Scientist: The target is a nuclear transport factor 2 family protein from Micrococcales.

Target sequence: MLDSDLIARVAALEAKEEVRATIAHYNTIADEMKALDHLMDMFTDDAVVYSSSGKLAGRVAIEKFFRRAFDGGTEFNQHYVTNQVVDILPNGFARHRAYFVALQGSQGESKIILGQYDDRLVRTNQGWKFSSKVHAILGVTTPEAGWAHGFAETSPE

Starting nanobody, numbered sequentially: QVQLVETGGGLVQTGGSLRLSCKASGRTSRIAWMGWFRQAPGKERDFVAKILWRFGNTTYADSVKGRFTISRDNASNMVYLLMNNLKPEDTAVYYCAAQRIFFDDDDLDDDYIYWGQGTQVTVSS

Co-folded model of the target and the binder:
């Protein structure tokens, strides 16, 4: 008897794909830097964002974080998400982990951002929403400096 | 797990200098950034400075820019905060913090920021 097992496995695969699509949609909205209300709809009311500024709890703190990012003068912004791992958890939760690389540009300056996501999501009647999101930036570089430079440097003393 | 131990706090006069140190131990290969926060009595914990671990990018709170310098020694897993031209409003407990990202960790806890115990800095008039 494989019918119930197959149904459960297909449902799990569909849930994982829905989570990946949610992350892609999040990045599409965030990269456009225009639809802050739509971006905020992707978070639960009590969501938490972990950033280099610490823990941002609740919609007011999270909205302020994104508004500063949208208003920060970036003219080109694209996030590329790779190495995605999705775990479907009990009670309508999921965990999403990934690397990201972001390309940003403004006023003739180009930046490459290396980072990682480690996100928690909950299924709602409106789709998956973030209950927490880890926005971890590991480093910022430029095409000119590259990414090999920073690995070798400690100050001689 | 990452453990953070601060040293270097103390009492100093206005205009003086102090250097805080933080040693990270444990699974330090997956640190995104290390930094310093401070908490004055009755206030929320405030950001002071951070350094991105991979490339050493630094960021400072406006209130300390130009006076404080964050630096790191990757070989020893140390982060330093050099505090110059200290003012009474810099009086606080200073906490070392680190954000960890862990791709293959099955830890489902809800905190990704590790904190040290804190070290007191007191700036007298």
């Amino acid at each position: 008897m494989l019918d119930s097992d197959l149904i459960a496995r297909v449902a799990a695969l569909e849930a994982k794909e829905e989570v990946r699509a949610t992350i892609a949609h999040y990045n599409t909205i965030a990269d456009e830097m225009k639809a802050l209300d739509h971006l905020m709809d992707m978070f639960t009311d009590d969501a938490v964002v972990y950033s280099s500024s610490g823990k941002l709890a609740g919609r007011v703190a999270i909205e302020k974080f994104f508004r500063r990012a949208f208003d920060g003068g970036t003219e080109f912004n694209q996030h590329y998400v790779t190495n995605q791992v999705v775990d479907i958890l009990p009670n309508g939760f999921a965990r999403h982990r990934a690397y990201f690389v972001a390309l940003q540009g403004s006023q003739g300056e180009s930046k490459i951002i290396l980072g990682q996501y480690d996100d928690r999501l909950v299924r709602t009647n409106q789709g998956w929403k973030f209950s927490s999101k880890v926005h971890a930036i590991l480093g910022v570089t430029t095409p000119e400096a590259g990414w090999a430079h920073g690995f070798a440097e400690t100050s001689p003393e | 797990q990452v453990q953070l131990v601060e040293t270097g706090g103390g009492l100093v006069q206005t205009g003086g200098s102090l250097r805080l140190s933080c040693k990270a131990s444990g699974r330090t290969s997956r640190i995104a950034w290390m930094g310093w926060f401070r908490q004055a009595p009755g206030k929320e914990r405030d950001f002071v400075a951070k350094i991105l671990w991979r490339f050493g990018n630094t960021t400072y709170a406006d209130s300390v820019k130009g006076r404080f310098t964050i630096s790191r020694d990757n070989a020893s897993n140390m982060v330093y905060l050099l505090m110059n031209n200290l003012k009474p409003e810099d009086t606080a407990v200073y906490y070392c913090a680190a954000q960890r990202i862990f791709f293959d960790d099955d830890d489902l806890d809800d905190d990704y920021i590790y904190w040290g115990q804190g070290t007191q800095v007191t700036v007298s008039s």

Colleague: The structures and binding outcomes here are all predictions, with no measured affinities behind them.

Scientist: The first round puts tyrosine in place of the nanobody's Phe55, a CDR2 residue lying against target Leu114, Gly139, Trp147 and Gly150. What happens?

Colleague: Predicted binding is reduced. Tyrosine touches only target Leu138 and Gly139, perhaps because its hydroxyl is awkward to bury in this largely nonpolar patch.

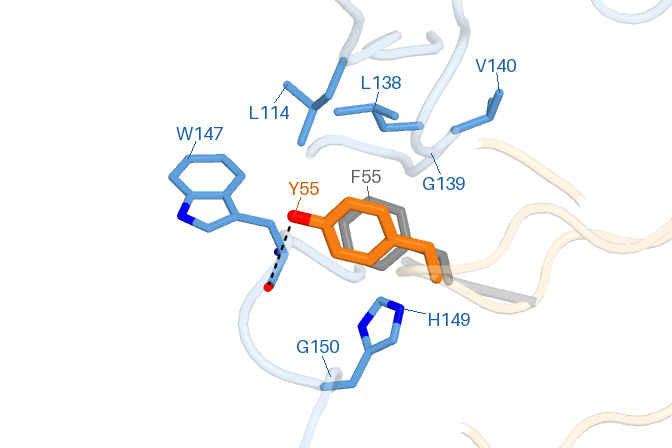
Tyrosine in place of Phe55 near target Leu114, Gly139 and Trp147, with the old side chain gray, the new one orange and target residues blue. Here and below, any dashes link polar atoms that lie close in one sampled model; the discussion ignores those that don't recur across predictions.

Scientist: What about serine in place of Asn57, with phenylalanine in place of Asp104? Asn57 rests on target Val140 and hydrogen-bonds to its backbone, while Asp104 in CDR3 grazes target Arg97.

Colleague: Predicted binding is much weaker, and no reliable binding arrangement emerges. Serine may be too short for that hydrogen bond, but either substitution could be responsible.

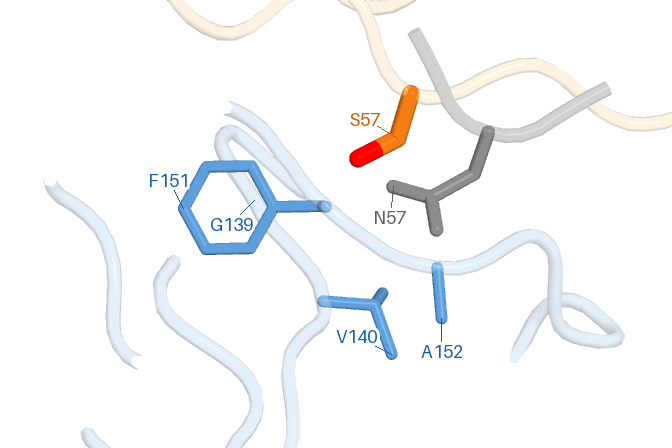
Serine in place of Asn57, near target Gly139 and Val140.

Scientist: And threonine in place of Asn57 alone, at that same Val140 contact?

Colleague: It is predicted to be very harmful, leaving the complex uncertain. Like serine, threonine lacks asparagine's amide and reach, which suggests the bond to the target backbone matters.

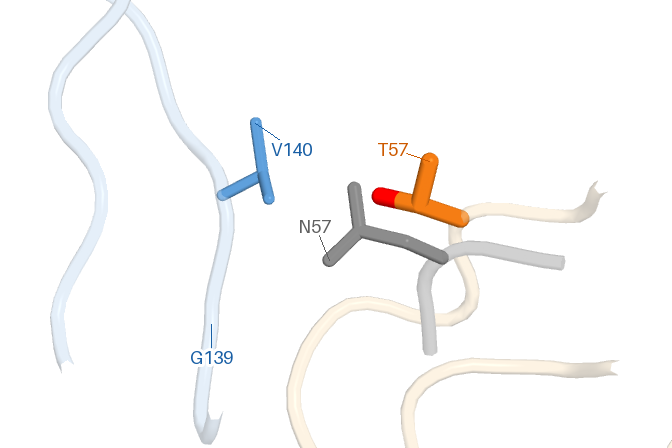
Threonine in place of Asn57, beside target Gly139 and Val140.

Scientist: In CDR1, Ala32 brushes target Ala136, Ile137 and Leu138. How does isoleucine in place of Ala32 fare?

Colleague: It is predicted to diminish binding. Isoleucine settles against target Ala136 and Leu138, but the nanobody's Gln99 loses both its Ala136 contact and its hydrogen bond to target Tyr50. The extra bulk may displace CDR3, despite new contacts farther along that loop.

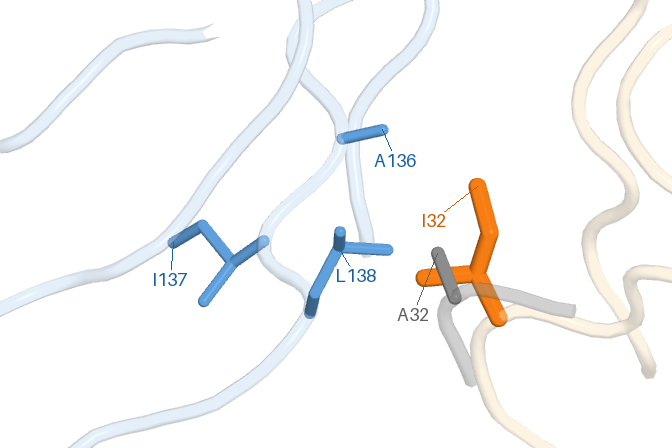
Isoleucine in place of Ala32, beside target Ala136, Ile137 and Leu138.

Scientist: Next is tryptophan in place of Tyr112. This CDR3 tyrosine sits against target Tyr50, Val134 and Asp118, hydrogen-bonding to the aspartate.

Colleague: Predicted binding is sharply reduced, and the nanobody cannot be placed with confidence. The broad, rigid double ring may not fit there.

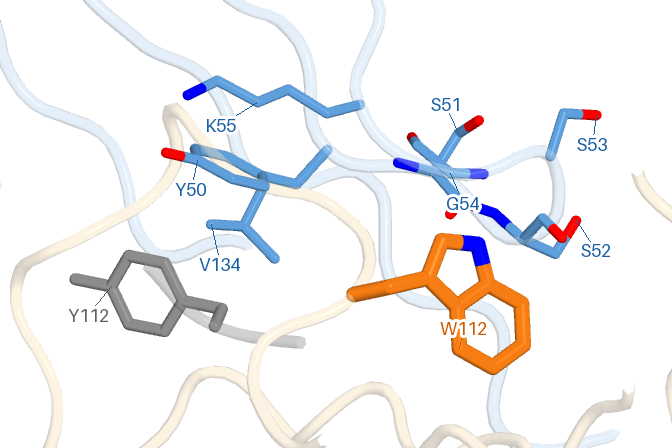
Tryptophan in place of Tyr112, overlaid on the baseline complex near target Tyr50 and Val134.

Scientist: Suppose we take tyrosine in place of Leu52 and isoleucine in place of Asp104. Leu52 in CDR2 covers target Ile137, Leu138 and Gly139; Asp104 just reaches target Arg97.

Colleague: The pair is predicted to diminish binding greatly, with no dependable model of the complex. Tyrosine could crowd the target strand, though its effect cannot be separated from isoleucine's.

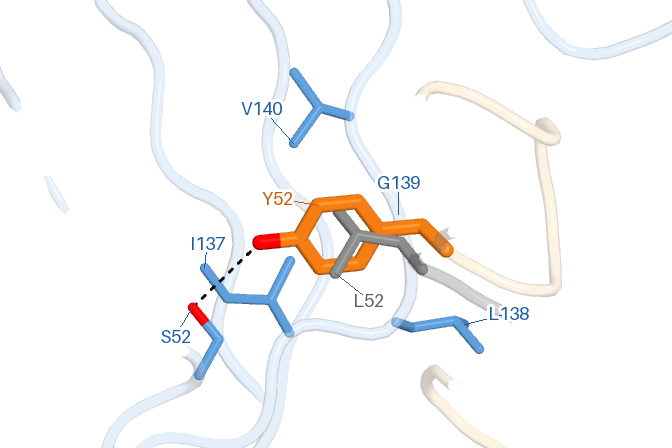
Tyrosine in place of Leu52, near target Ile137, Leu138 and Gly139.

Scientist: How about phenylalanine in place of Ile101, plus glutamate in place of Asp107, both in CDR3? Ile101 touches target Gln116 and Ala136, and Asp107's backbone hydrogen-bonds to target Arg120.

Colleague: Predicted binding is weaker. Phenylalanine keeps Gln116 but trades Ala136 for target Leu138, and glutamate makes no lasting contact. Either the larger ring or the lost bond might explain it.

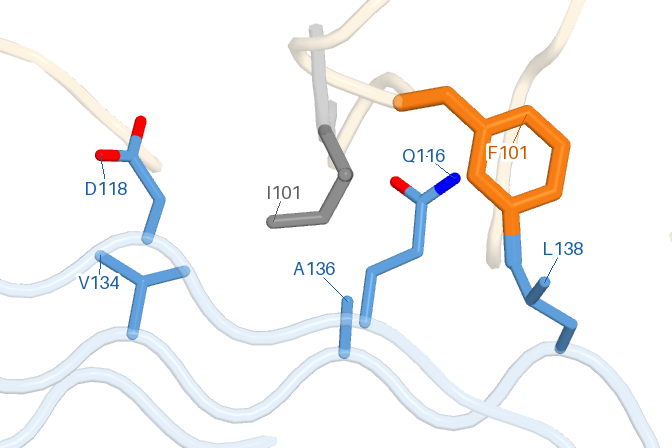
Phenylalanine in place of Ile101, among target Gln116, Ala136 and Leu138.

Scientist: What does histidine in place of Tyr112 do, where tyrosine meets target Tyr50, Asp118 and Val134?

Colleague: Predicted binding is essentially unchanged, so the baseline stays. Histidine keeps only Val134, while the nanobody's Arg54 gains hydrogen bonds to the backbones of target Trp147 and His149. Those may offset the losses.

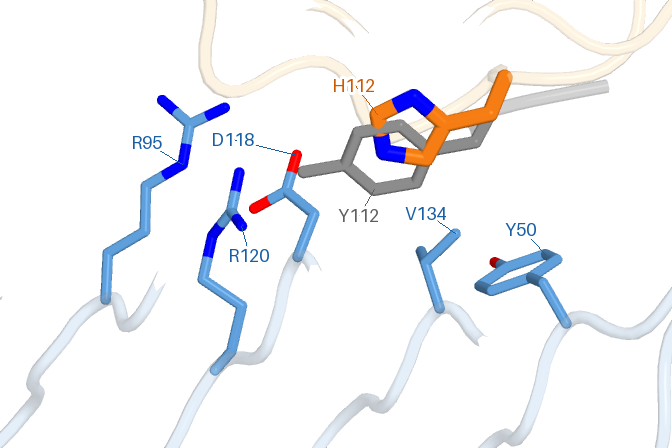
Histidine in place of Tyr112, near target Tyr50, Asp118 and Val134.

Scientist: Now leucine in place of Arg54, with isoleucine in place of Asp111. Arg54 in CDR2 pairs backbone to backbone with target Leu138; Asp111 in CDR3 skims target Tyr50.

Colleague: Together they are predicted to be harmless, but bring no gain and are not kept. Leucine preserves the backbone bond, which needs no particular side chain, and adds nonpolar contact with target Leu114, Leu138 and Phe151. Isoleucine finds no stable partner, and the nanobody's Tyr112 loses its bond to target Asp118, possibly cancelling any benefit.

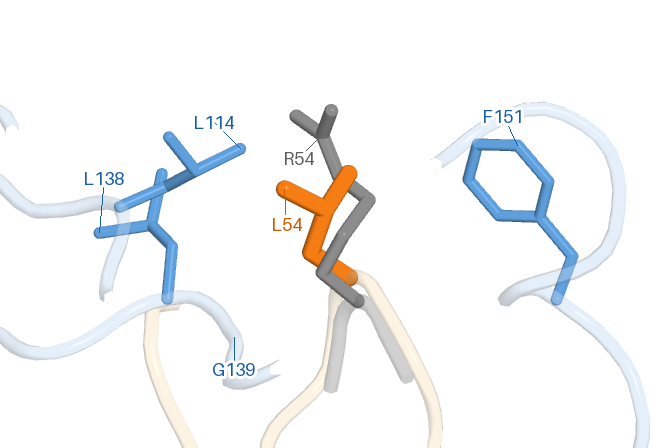
Leucine in place of Arg54, among target Leu114, Leu138 and Phe151.

Scientist: And glutamate in place of Asp104, with leucine in place of Asp109? The former aspartate grazes target Arg97, and the latter has no regular partner.

Colleague: That combination is predicted to be harmful. Neither new residue holds a contact, and the nanobody's Asp106 gains a salt bridge to target Arg95. The contacts don't explain the decline.

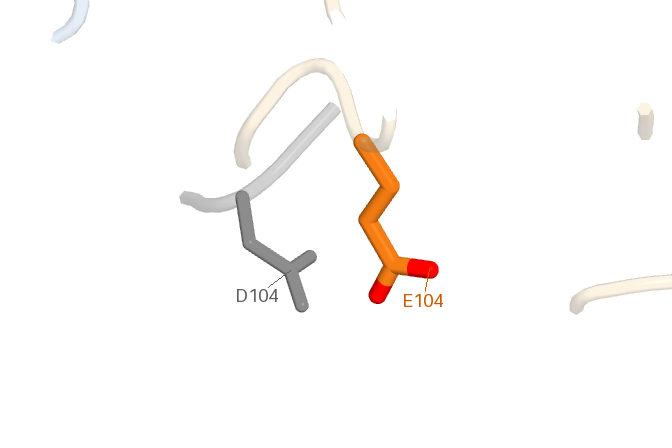
Glutamate in place of Asp104, with the old binder overlaid on the new pose and no target residue close enough to draw.

Scientist: What follows from glycine in place of Leu52, the residue covering target Ile137 through Gly139?

Colleague: Predicted binding is reduced, and the nanobody's position becomes doubtful. Glycine probably removes useful hydrophobic contact and loosens the loop.

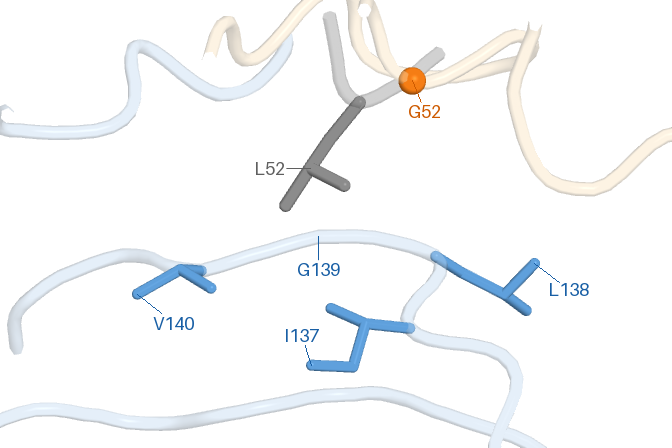
Glycine in place of Leu52, beside target Ile137, Leu138 and Gly139.

Scientist: Another CDR3 round has glutamate in place of Leu108 and lysine in place of Asp110. Leu108 lightly touches target Arg95 and Arg120, and Asp110's backbone hydrogen-bonds to target Tyr50.

Colleague: Weaker binding is predicted. Glutamate engages neither arginine steadily, and lysine only brushes Tyr50. The nanobody's Gln99 also loses its bond to Tyr50, and its Trp33 leaves target Ser52, so the altered charges may unsettle that region.

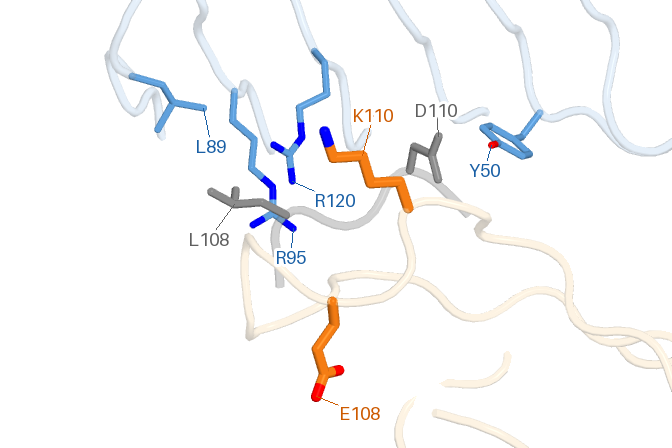
Glutamate in place of Leu108 and lysine in place of Asp110, near target Tyr50, Arg95 and Arg120.

Scientist: What if phenylalanine in place of Ile101 comes with isoleucine in place of Asp111? Ile101 contacts target Gln116 and Ala136, and Asp111 skims target Tyr50.

Colleague: The pairing is predicted to diminish binding. The ring extends to target Tyr117, Asp118 and Val134 too, but isoleucine holds nothing and the nanobody's Gln99 loses its Tyr50 bond. Both rounds with phenylalanine here lose ground, hinting at excess bulk, though neither isolates it.

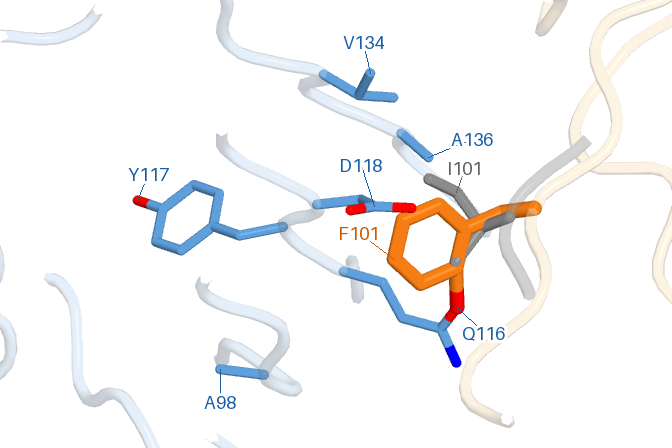
Phenylalanine in place of Ile101, near target Gln116, Asp118, Val134 and Ala136.

Scientist: Then valine in place of Phe103? That CDR3 ring lies against target Asn83, Arg97 and Ala98, while its backbone hydrogen-bonds to Arg97.

Colleague: Predicted binding is improved, and this becomes the baseline. Valine's backbone bonds to target Arg95 instead. The nanobody's Phe102 now touches target Asp118 and bonds to it through its own backbone, and Ile101 reaches target Tyr117. A smaller side chain seems to let the loop reseat along the target's strands.

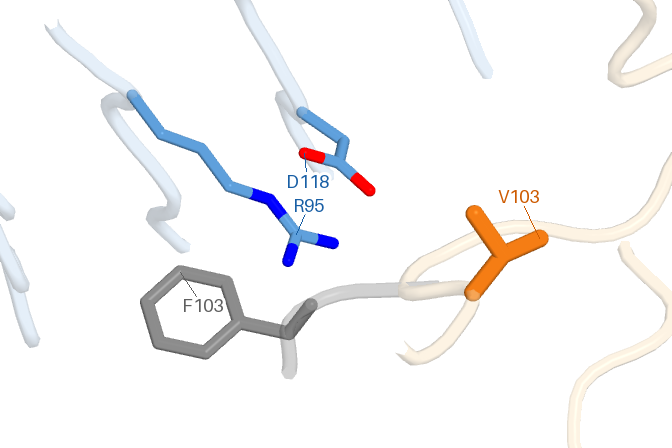
Valine in place of Phe103 near target Arg95 and Asp118, with the old binder overlaid on the new pose.

Scientist: On that baseline, consider asparagine in place of Lys50 and arginine in place of Tyr112. Lys50 in CDR2 touches and hydrogen-bonds to target Ser52; Tyr112 meets target Tyr50, Val134 and Asp118.

Colleague: They are predicted to boost binding, and both join the baseline. Asparagine bonds to Ser52's backbone. Arginine retains Tyr50 and Val134, adds a backbone hydrogen bond to Tyr50, and forms a salt bridge with Asp118. The nanobody's Trp33 also bonds to target Ser51's backbone. A flexible, positive side chain plausibly suits the aspartate, but neither substitution can take sole credit.

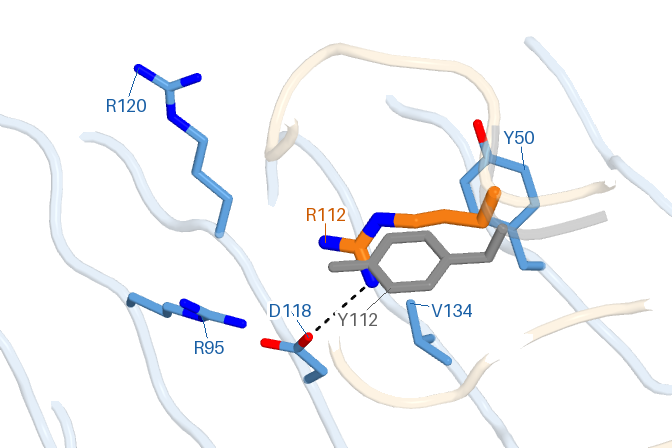
Arginine in place of Tyr112, near target Tyr50, Asp118 and Val134.

Scientist: How does proline in place of Asp111 do? The aspartate now brushes target Tyr50 and Lys55.

Colleague: Predicted binding stays about level, and proline is not adopted. It has no steady partner, the nanobody's Asp109 loses a salt bridge to target Arg120, and some like charges draw close. These shifts don't explain the neutral result, though this position seems peripheral.

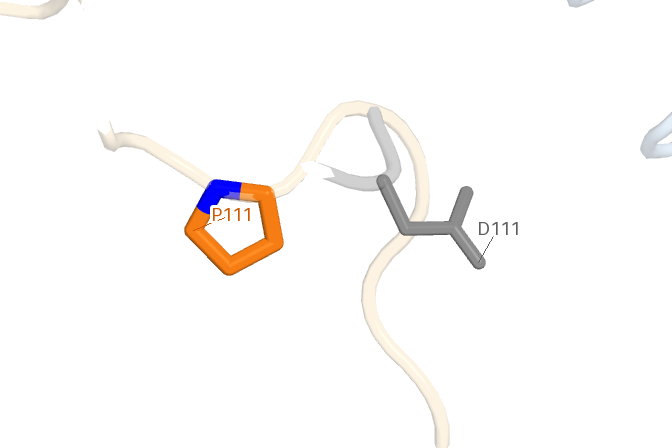
Proline in place of Asp111, with the old binder overlaid on the new pose and no target residue within drawing range.

Scientist: And proline in place of Ile101, which now touches target Gln116, Val134 and Ala136?

Colleague: Predicted binding is stronger, so proline is kept. It retains Gln116 and Ala136 but gives up Val134, and the nanobody's Trp33 loses its Ser51 bond. The contacts don't account for the gain; the compact ring may brace CDR3 in a suitable shape.

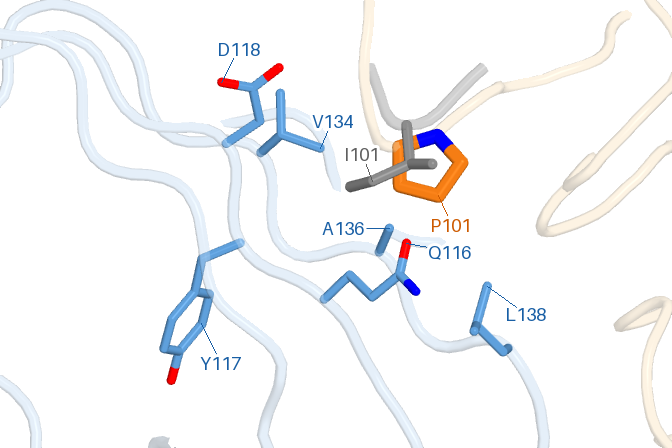
Proline in place of Ile101, near target Gln116, Val134 and Ala136.

Scientist: Which design is best overall?

Colleague: That one, carrying Asn50, Pro101, Val103 and Arg112. Its predicted binding is far stronger than the starting nanobody's, and its interface is modelled with confidence.

Final sequence: QVQLVETGGGLVQTGGSLRLSCKASGRTSRIAWMGWFRQAPGKERDFVANILWRFGNTTYADSVKGRFTISRDNASNMVYLLMNNLKPEDTAVYYCAAQRPFVDDDDLDDDRIYWGQGTQVTVSS

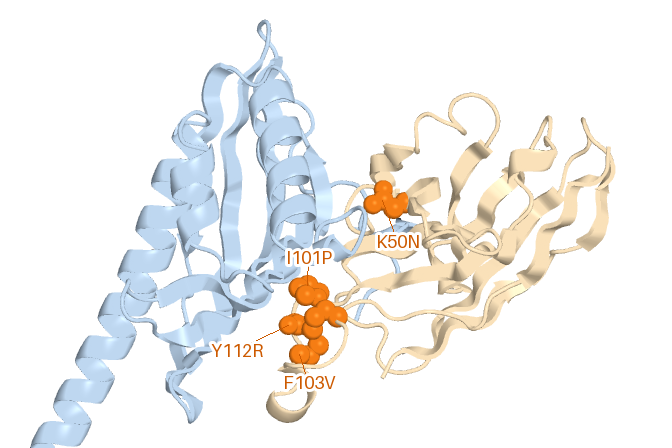
The whole final complex, with the target pale blue, the binder pale orange and side chains that differ from the start as orange spheres.

Scientist: So what does this target want from a binder?

Colleague: The predictions favor a CDR2 that follows the target strand from Ile137 to Val140. That means medium-sized, nonpolar Leu52, a backbone hydrogen bond from position 54, the unadorned ring of Phe55, and Asn57's amide reaching the target backbone. The nanobody's Trp33, Phe37, Phe47 and Asn50 meet the target loop around Ser52 and Ser53.

In CDR3, they favor compact Pro101 and Val103, with Phe102 lying across target Arg97, Tyr99, Gln116 and Asp118. Arg112, which arrives together with Asn50, pairs with target Asp118, while the nanobody's Asp105 and Asp109 form salt bridges with target Arg95 and Arg120.

They argue against isoleucine at nanobody position 32, glycine at 52, tyrosine at 55, threonine at 57 and tryptophan at 112. Tyrosine at 52, serine at 57 and phenylalanine at 101 also look unfavorable, though they appear only alongside other substitutions.